Editing a minibinder against a TlpA family protein disulfide reductase

The target was a bacterial TlpA family protein disulfide reductase.

Target sequence: MRSITSLLLTLTIFFLPMSSFTKDISFIPINKKIEINQEMAIIDGETNSKTIILENFDGIHIVNFWASWCGPCIEEISELNKFQQEILTENLNVNLIGINIFDKKKDAIEFYLKYKPFFKTVFDKKNTISVKFSVMGVPETYFVKDGKILFKYMGKINQEILRRGMNESITY

Starting binder sequence: EEIEIEIEIDIDIDIVEIGGKKYLRIFIFITIPIPLPEEDKPDVPFQDKFSLPGIEIFLFGYNNDDDDPVFVINIFIEIDLN

Predicted structure:
Amino acid sequence: MRSITSLLLTLTIFFLPMSSFTKDISFIPINKKIEINQEMAIIDGETNSKTIILENFDGIHIVNFWASWCGPCIEEISELNKFQQEILTENLNVNLIGINIFDKKKDAIEFYLKYKPFFKTVFDKKNTISVKFSVMGVPETYFVKDGKILFKYMGKINQEILRRGMNESITY
Amino acid sequence: EEIEIEIEIDIDIDIVEIGGKKYLRIFIFITIPIPLPEEDKPDVPFQDKFSLPGIEIFLFGYNNDDDDPVFVINIFIEIDLN
Repeated sequence: MRSITSLLLTLTIFFLPMSSFTKDISFIPINKKIEINQEMAIIDGETNSKTIILENFDGIHIVNFWASWCGPCIEEISELNKFQQEILTENLNVNLIGINIFDKKKDAIEFYLKYKPFFKTVFDKKNTISVKFSVMGVPETYFVKDGKILFKYMGKINQEILRRGMNESITY
Repeated sequence: EEIEIEIEIDIDIDIVEIGGKKYLRIFIFITIPIPLPEEDKPDVPFQDKFSLPGIEIFLFGYNNDDDDPVFVINIFIEIDLN
């Protein structure tokens, strides 16, 4: 019957062009050197948090920007924790670090206690790190090699995004 | 009682090459901390995104460490230079 066949052809043609224009995982190229030498409070569930000096990222770093009020940030914690576990068990030469931005330290600590990130994360009280990375919103994940931001992914990550970004950083 | 509002504006401008073509990228970050009395505080946190051809706008609000609402307007503009 002409109507059913025409409907299927019309739907196929409509979706084919849309499929051709929709890309898989899309990283946004940055290619920008950064200079960081800043003392940052660690978010570790304690109110009297230790500090570290965050310096230029030697080697490959995956830098995840997050906020405690961010739903997609909550949803991706298990993926980040799984990937951190893989880094450790496989002795991968890559570092995963979180940067808490657009937030209150108290709320970031509560987030940490509830969702238990398995990776080091720091509090960007003045959002100075977010500005150096040109962060637009949360979550955003940046891939850094030897002090240079290579590219980023905007939105919720998964294992495929993290692996592709790591592999592209290695061969960059 | 005098309410002092300090607007912070940061602008980052770069030229990037993607696929052999050059683009001008403009990042504008506007941060507005508003120390309001509790009864006047807006509903935060929130995040909204608005997309136009060559323009991305992020509009969000959160509470900072001093429990002051902070509104943020982040604008990304990409211009084809070819």

None of these binders was made or assayed, so every structure and binding effect is a prediction.

1. D14N and F29W changed the binder's Asp14 (strand 1), which grazed target Lys32, and Phe29 (strand 2), which lay against target Ser134 and Met136. The pair was predicted to be neutral and was dropped. Asn14 made no lasting contact, while Trp29 added a hydrogen bond to the target's Val135 backbone. Binder Phe76 left target Met136, perhaps offsetting that gain.

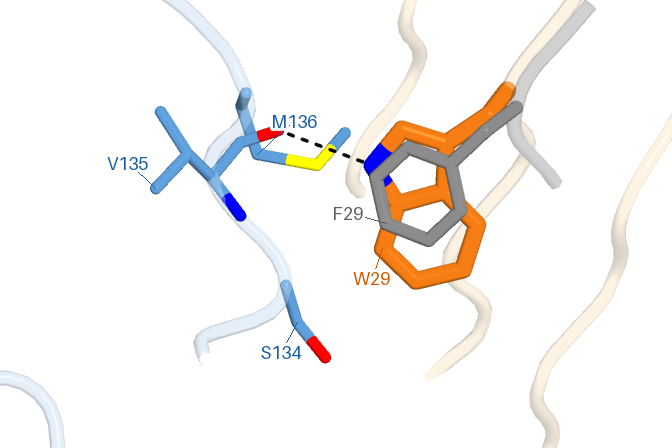
F29W beside target Ser134, Val135 and Met136, with the old side chain gray, the new orange and target residues blue. The close-ups each come from a single predicted structure, whose polar contacts are dashed; the text goes by what most predictions agree on, which may be fewer bonds.

2. Q47Y and Y62Q replaced two binder residues touching target Trp69. Gln47 (strand 3) also hydrogen-bonded to the target's Val138 backbone, while Tyr62 (strand 4) met target Phe102 and Asp103 and hydrogen-bonded to Asn127. The variant ranked far worse than the starting design. It could not be placed reliably, suggesting that at least one of these residues anchored the binder.

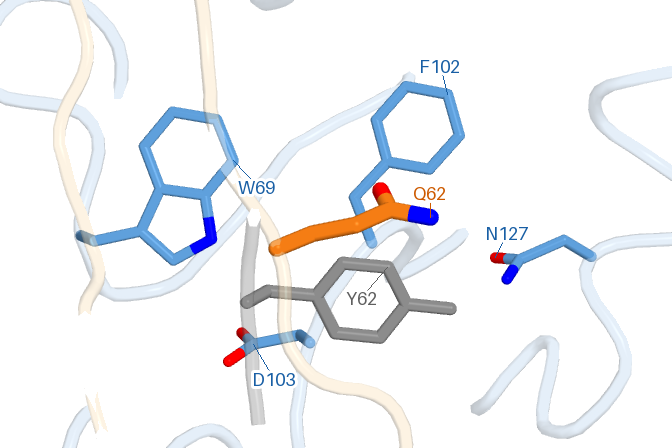
Y62Q with target Trp69, Phe102, Asp103 and Asn127.

3. D65V and D67P removed two binder acids. Loop residue Asp65 had touched target Phe123 and hydrogen-bonded to the Lys105 backbone, and Asp67 (strand 5) had formed a salt bridge with target Lys104. Computed binding went down sharply, and no trustworthy pose emerged. Losing negative charge beside lysines, or disrupting a strand with proline, could explain this.

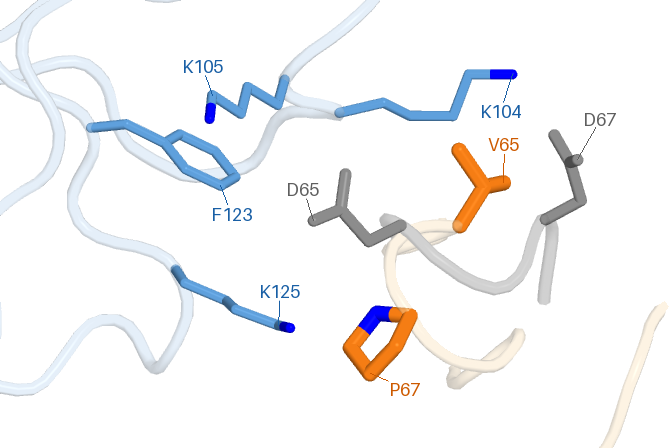
D65V and D67P laid onto the earlier pose, with target Lys104, Lys105, Phe123 and Lys125.

4. E56R and N64Q altered strand 4, where Glu56 skimmed target Met136 and Asn64 skimmed target Asp103 and Lys104. The design ranked about the same and was set aside. Both new side chains remained peripheral, which may be why even a charge reversal was tolerated.

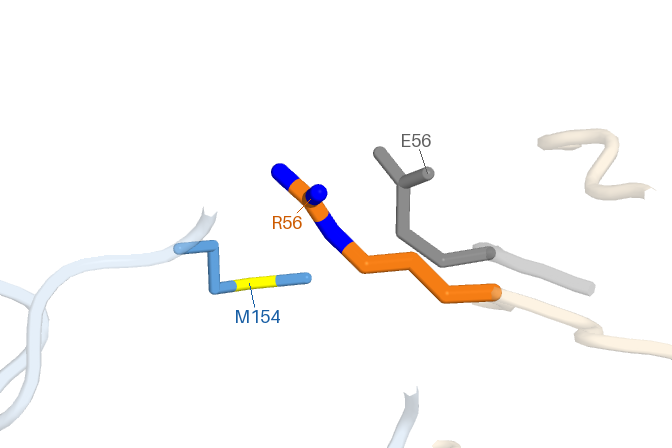
E56R near target Met154.

5. Q47M, Y62M and N63D changed the two hydrogen-bonding residues beside target Trp69, plus Asn63 (strand 4), which brushed target Asp103 and Lys104. Together they were predicted to be strongly deleterious. The methionines kept some packing but lost the hydrogen bonds to target Val138 and Asn127, a likely cost. Asp63 merely took over binder Asp67's salt bridge to target Lys104.

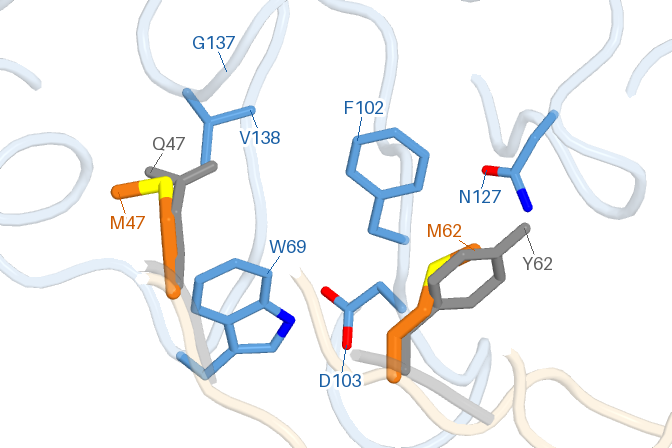
Y62M and Q47M near target Trp69, Phe102, Asn127 and Val138, with the old binder laid onto the new pose.

6. I18F and D65E enlarged Ile18 (strand 1), which rested on target Pro29, and the loop acid beside target Lys105 and Phe123. Computed binding held level, so neither was kept. Phe18 still met Pro29, and Glu65 retained the backbone hydrogen bond while also reaching target Lys104 and Lys125. Preserving each position's chemistry apparently sufficed.

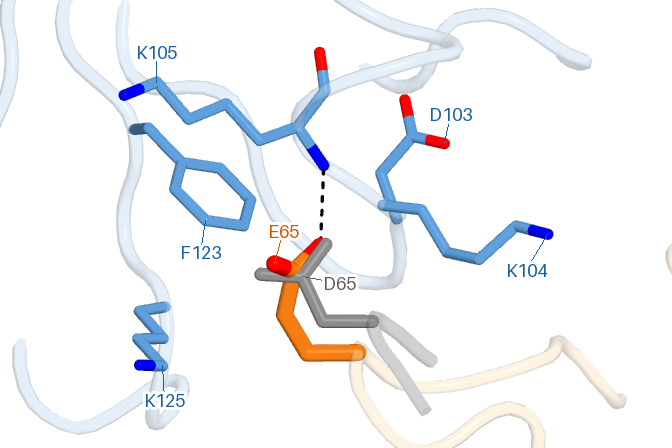
D65E among target Asp103, Lys104, Lys105, Phe123 and Lys125.

7. R25A and F76I shrank Arg25 (strand 2), which hydrogen-bonded to the target's Pro29 backbone, and Phe76 (strand 5), which leaned on target Met136. The result ranked worse. Ile76 touched target Met136 and Met154, whereas Ala25 had no stable partner, making the lost hydrogen bond a plausible but unproven cause.

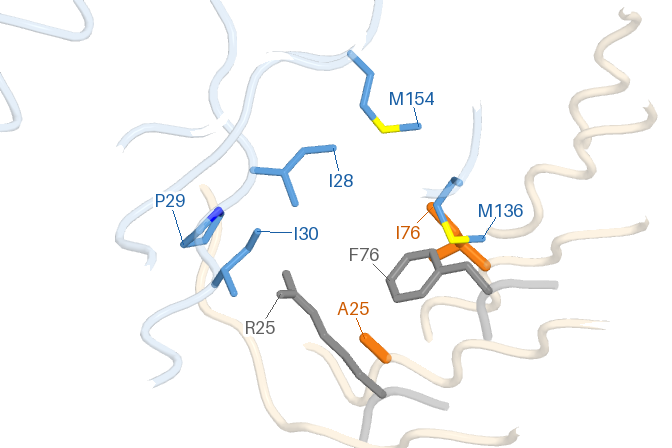
F76I and R25A with target Pro29, Met136 and Met154.

8. D12E lengthened Asp12 (strand 1), the salt-bridge partner of target Lys32, and E56L replaced the acid grazing target Met136. Computed binding went up, and this variant replaced the starting design as the best design so far. Glu12 hydrogen-bonded to target Ser134 instead, and Leu56 lightly touched target Ile25 and Met154. Longer reach may have helped, as may removing a charge near nonpolar residues.

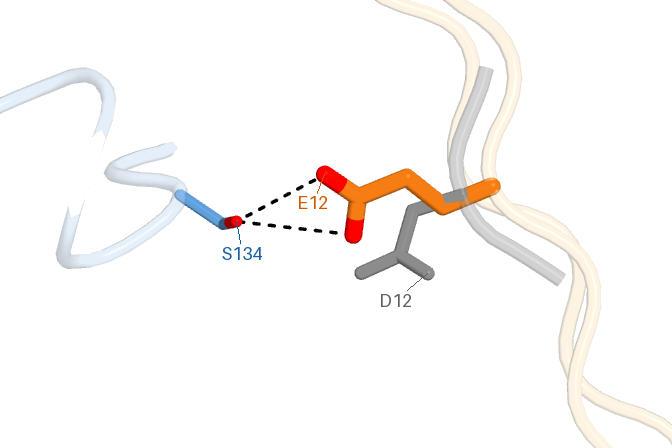
D12E beside target Ser134, with the old binder laid onto the new pose.

9. F46L and P53V changed Phe46 (strand 3), in faint contact with target Trp69, and loop residue Pro53, which brushed target Met18, Ser19 and Phe21. The variant ranked far worse than the best design so far. Neither replacement held a contact, the binder shifted, and its Pro45 left target Trp69. Such light original contacts hardly explain so large a drop.

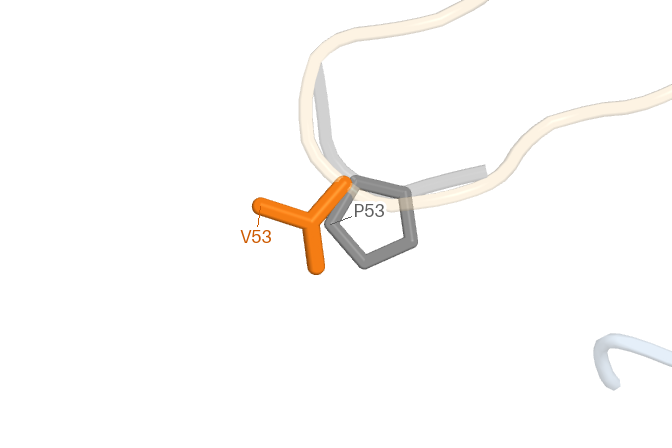
P53V, with the old binder laid onto the new pose and no target residue close enough to draw.

10. Y62F, D67Q and I79Q removed the hydroxyl bonded to target Asn127, the charge paired with target Lys104, and a strand 5 side chain resting on target Met18. The set was predicted to be neutral and was not retained. All three interactions vanished in a shifted pose, though Phe62 stayed against target Phe102. The ring may therefore matter more than the hydroxyl, although new contacts elsewhere could have compensated.

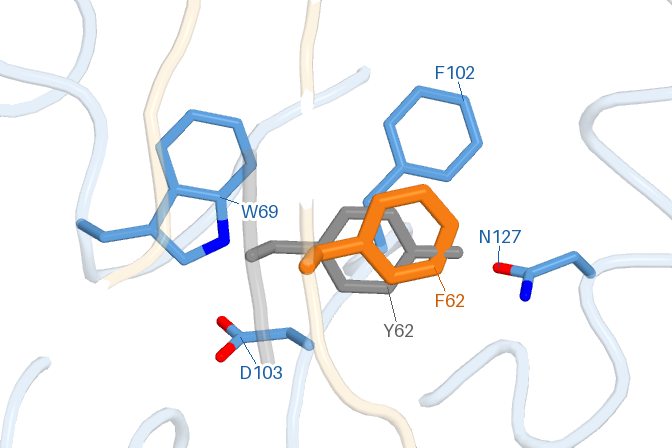
Y62F with target Trp69, Phe102, Asp103 and Asn127.

11. F27I and F60N replaced two binder rings: Phe27 (strand 2) on target Met136, and Phe60 (strand 4) on target Trp69 and Phe102. The pair was predicted to be beneficial and was carried forward. Ile27 made only glancing contact. Asn60 still met Phe102 and hydrogen-bonded to the target's Met136 backbone, while binder Asn74 gained a bond to the target's Val135 backbone. Satisfying these backbone groups may have outweighed the lost packing.

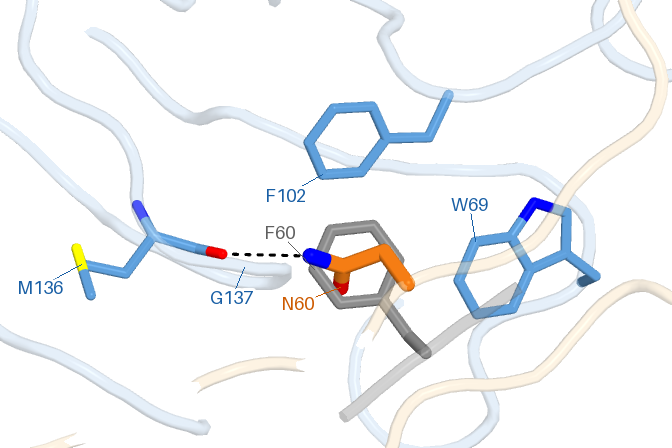
F60N with target Trp69, Phe102, Met136 and Gly137.

12. F58W and V72F enlarged Phe58 (strand 4), which covered target Met136, Gly137 and Met154, and Val72 (strand 5), which touched target Phe102. Computed binding went down steeply. Phe72 kept its partner, but Trp58 lost Gly137, and binder Asn74 lost its bond to target Val135. The added bulk possibly prevented a close fit.

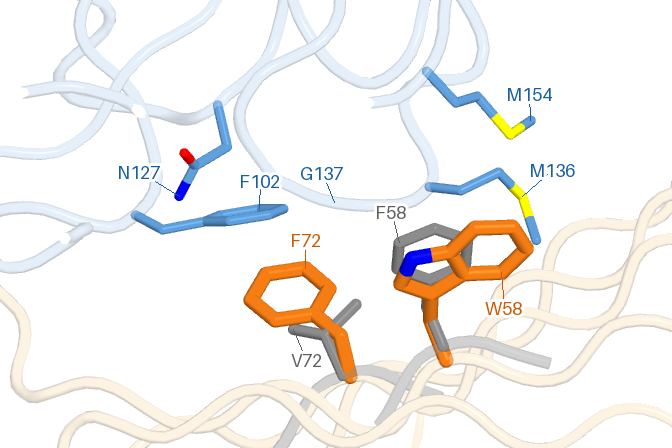
F58W and V72F near target Phe102, Met136, Gly137 and Met154, with the old binder laid onto the new pose.

13. I27F restored the ring where Ile27 skimmed target Ser134 and Met136, and P45K replaced a loop proline lying against target Trp69. This ranked better and became the best design so far. The pose shifted, with Phe27 against Ser134 and Lys45 against Trp69. Lysine's long, positively charged side chain can suit an aromatic face, but neither edit was tried alone.

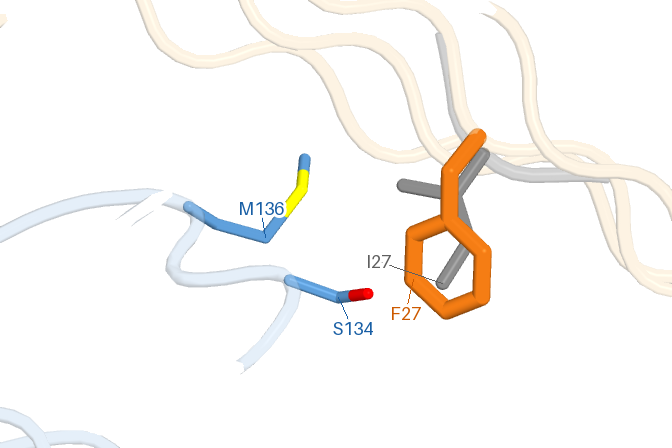
I27F beside target Ser134 and Met136.

14. I18V trimmed the residue on target Pro29, and F58M removed the ring over target Met136, Gly137 and Met154. Computed binding was essentially unchanged, and the edits were dropped. In a shifted pose, Val18 kept Pro29 and Met58 kept Met136 and Gly137, suggesting that position 58 did not need a ring.

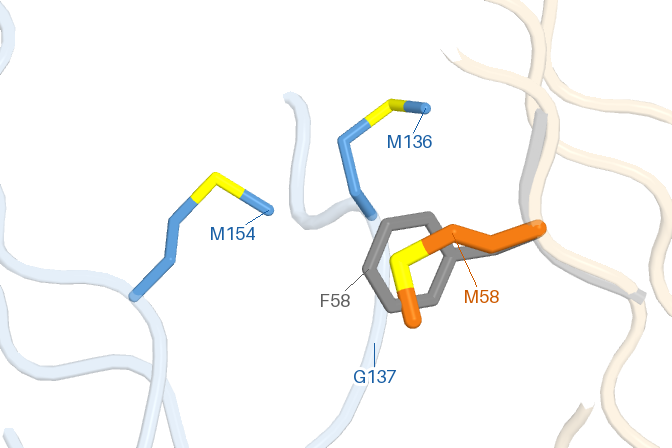
F58M with target Met136, Gly137 and Met154.

15. F58W enlarged that same ring, and G61K added a side chain at Gly61 (strand 4), which grazed target Trp69. The combination was predicted to be deleterious. Both positions kept their contacts, but the binder moved, separating its Glu12 from target Ser134 and its Leu56 from target Met154. Crowding by tryptophan would fit both this result and trial 12.

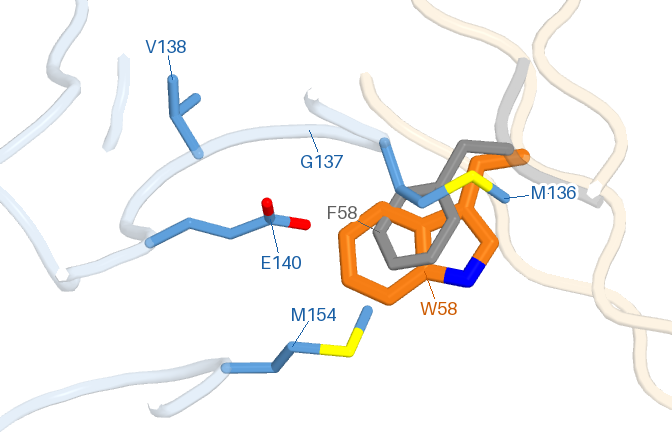
F58W near target Met136, Gly137, Val138, Glu140 and Met154, with the old binder laid onto the new pose.

16. D10Y, K49S and F58T changed Asp10 (strand 1), which touched target Val131, Lys49 (strand 3), which had no stable partner, and Phe58 over target Met136, Gly137 and Met154. Computed binding went up, and all three were kept. Tyr10 lay against Val131, Ser49 stayed free, and Thr58 both touched Met136 and hydrogen-bonded to its backbone. As the pose shifted, binder Asn60 and Asn74 lost their bonds to Met136, while binder Phe29 reached target Phe102 and Asn127. Threonine's compact, polar side chain may have helped, as may tyrosine's larger nonpolar surface.

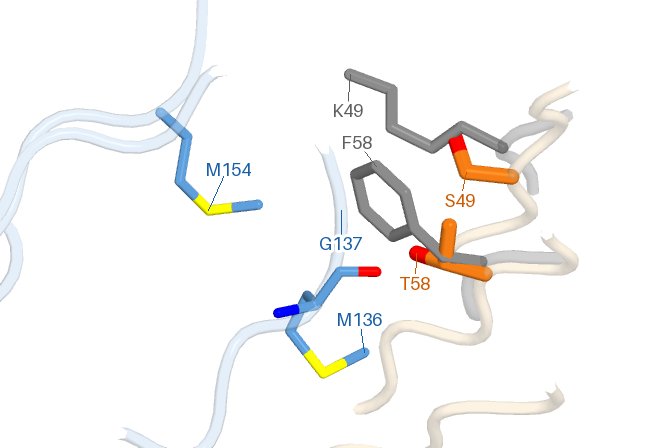
F58T and K49S with target Met136, Gly137 and Met154.

The design from trial 16 was the best overall and ranked far better than the start. It carried D10Y, D12E, P45K, K49S, E56L, F58T and F60N.

Final binder sequence: EEIEIEIEIYIEIDIVEIGGKKYLRIFIFITIPIPLPEEDKPDVKFQDSFSLPGILITLNGYNNDDDDPVFVINIFIEIDLN

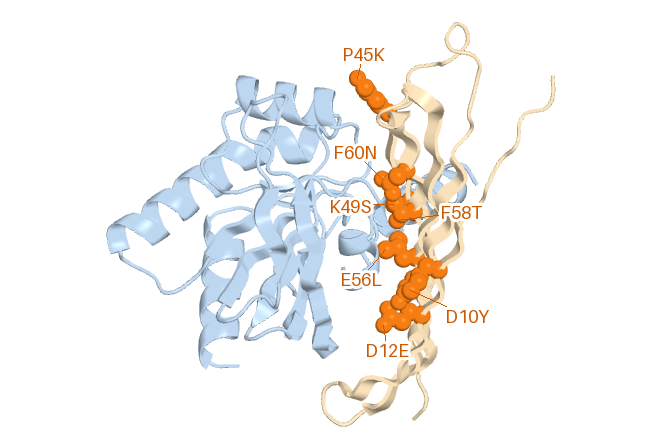
The final complex, with the target pale blue, the binder pale orange and side chains that differ from the start as orange spheres.

Against this target, the predictions favor polar side chains that hydrogen-bond to its backbone from Val135 to Val138, as binder Gln47, Thr58 and Asn74 did, with nonpolar Phe27 and Leu56 against target Met136. They favor binder rings at 10, 29 and 62 for the surface around target Val131 and Phe102, and acids at 12, 65 and 67 near target Lys32, Lys125 and Lys104, although the acid at 67 appeared replaceable. Binder Arg25 at the target's Pro29 backbone, Lys45 on target Trp69 and Asn60 on target Phe102 rounded out the pattern.

Because edits always came in groups, the warnings are inferences. The predictions disfavor extra bulk at binder positions 58 and 72, replacing Gln47 and Tyr62 together, swapping the acids at 65 and 67 for valine and proline, and shrinking Arg25 along with Phe76. They also favor leaving Phe46 and Pro53 alone, however little these appeared to touch the target.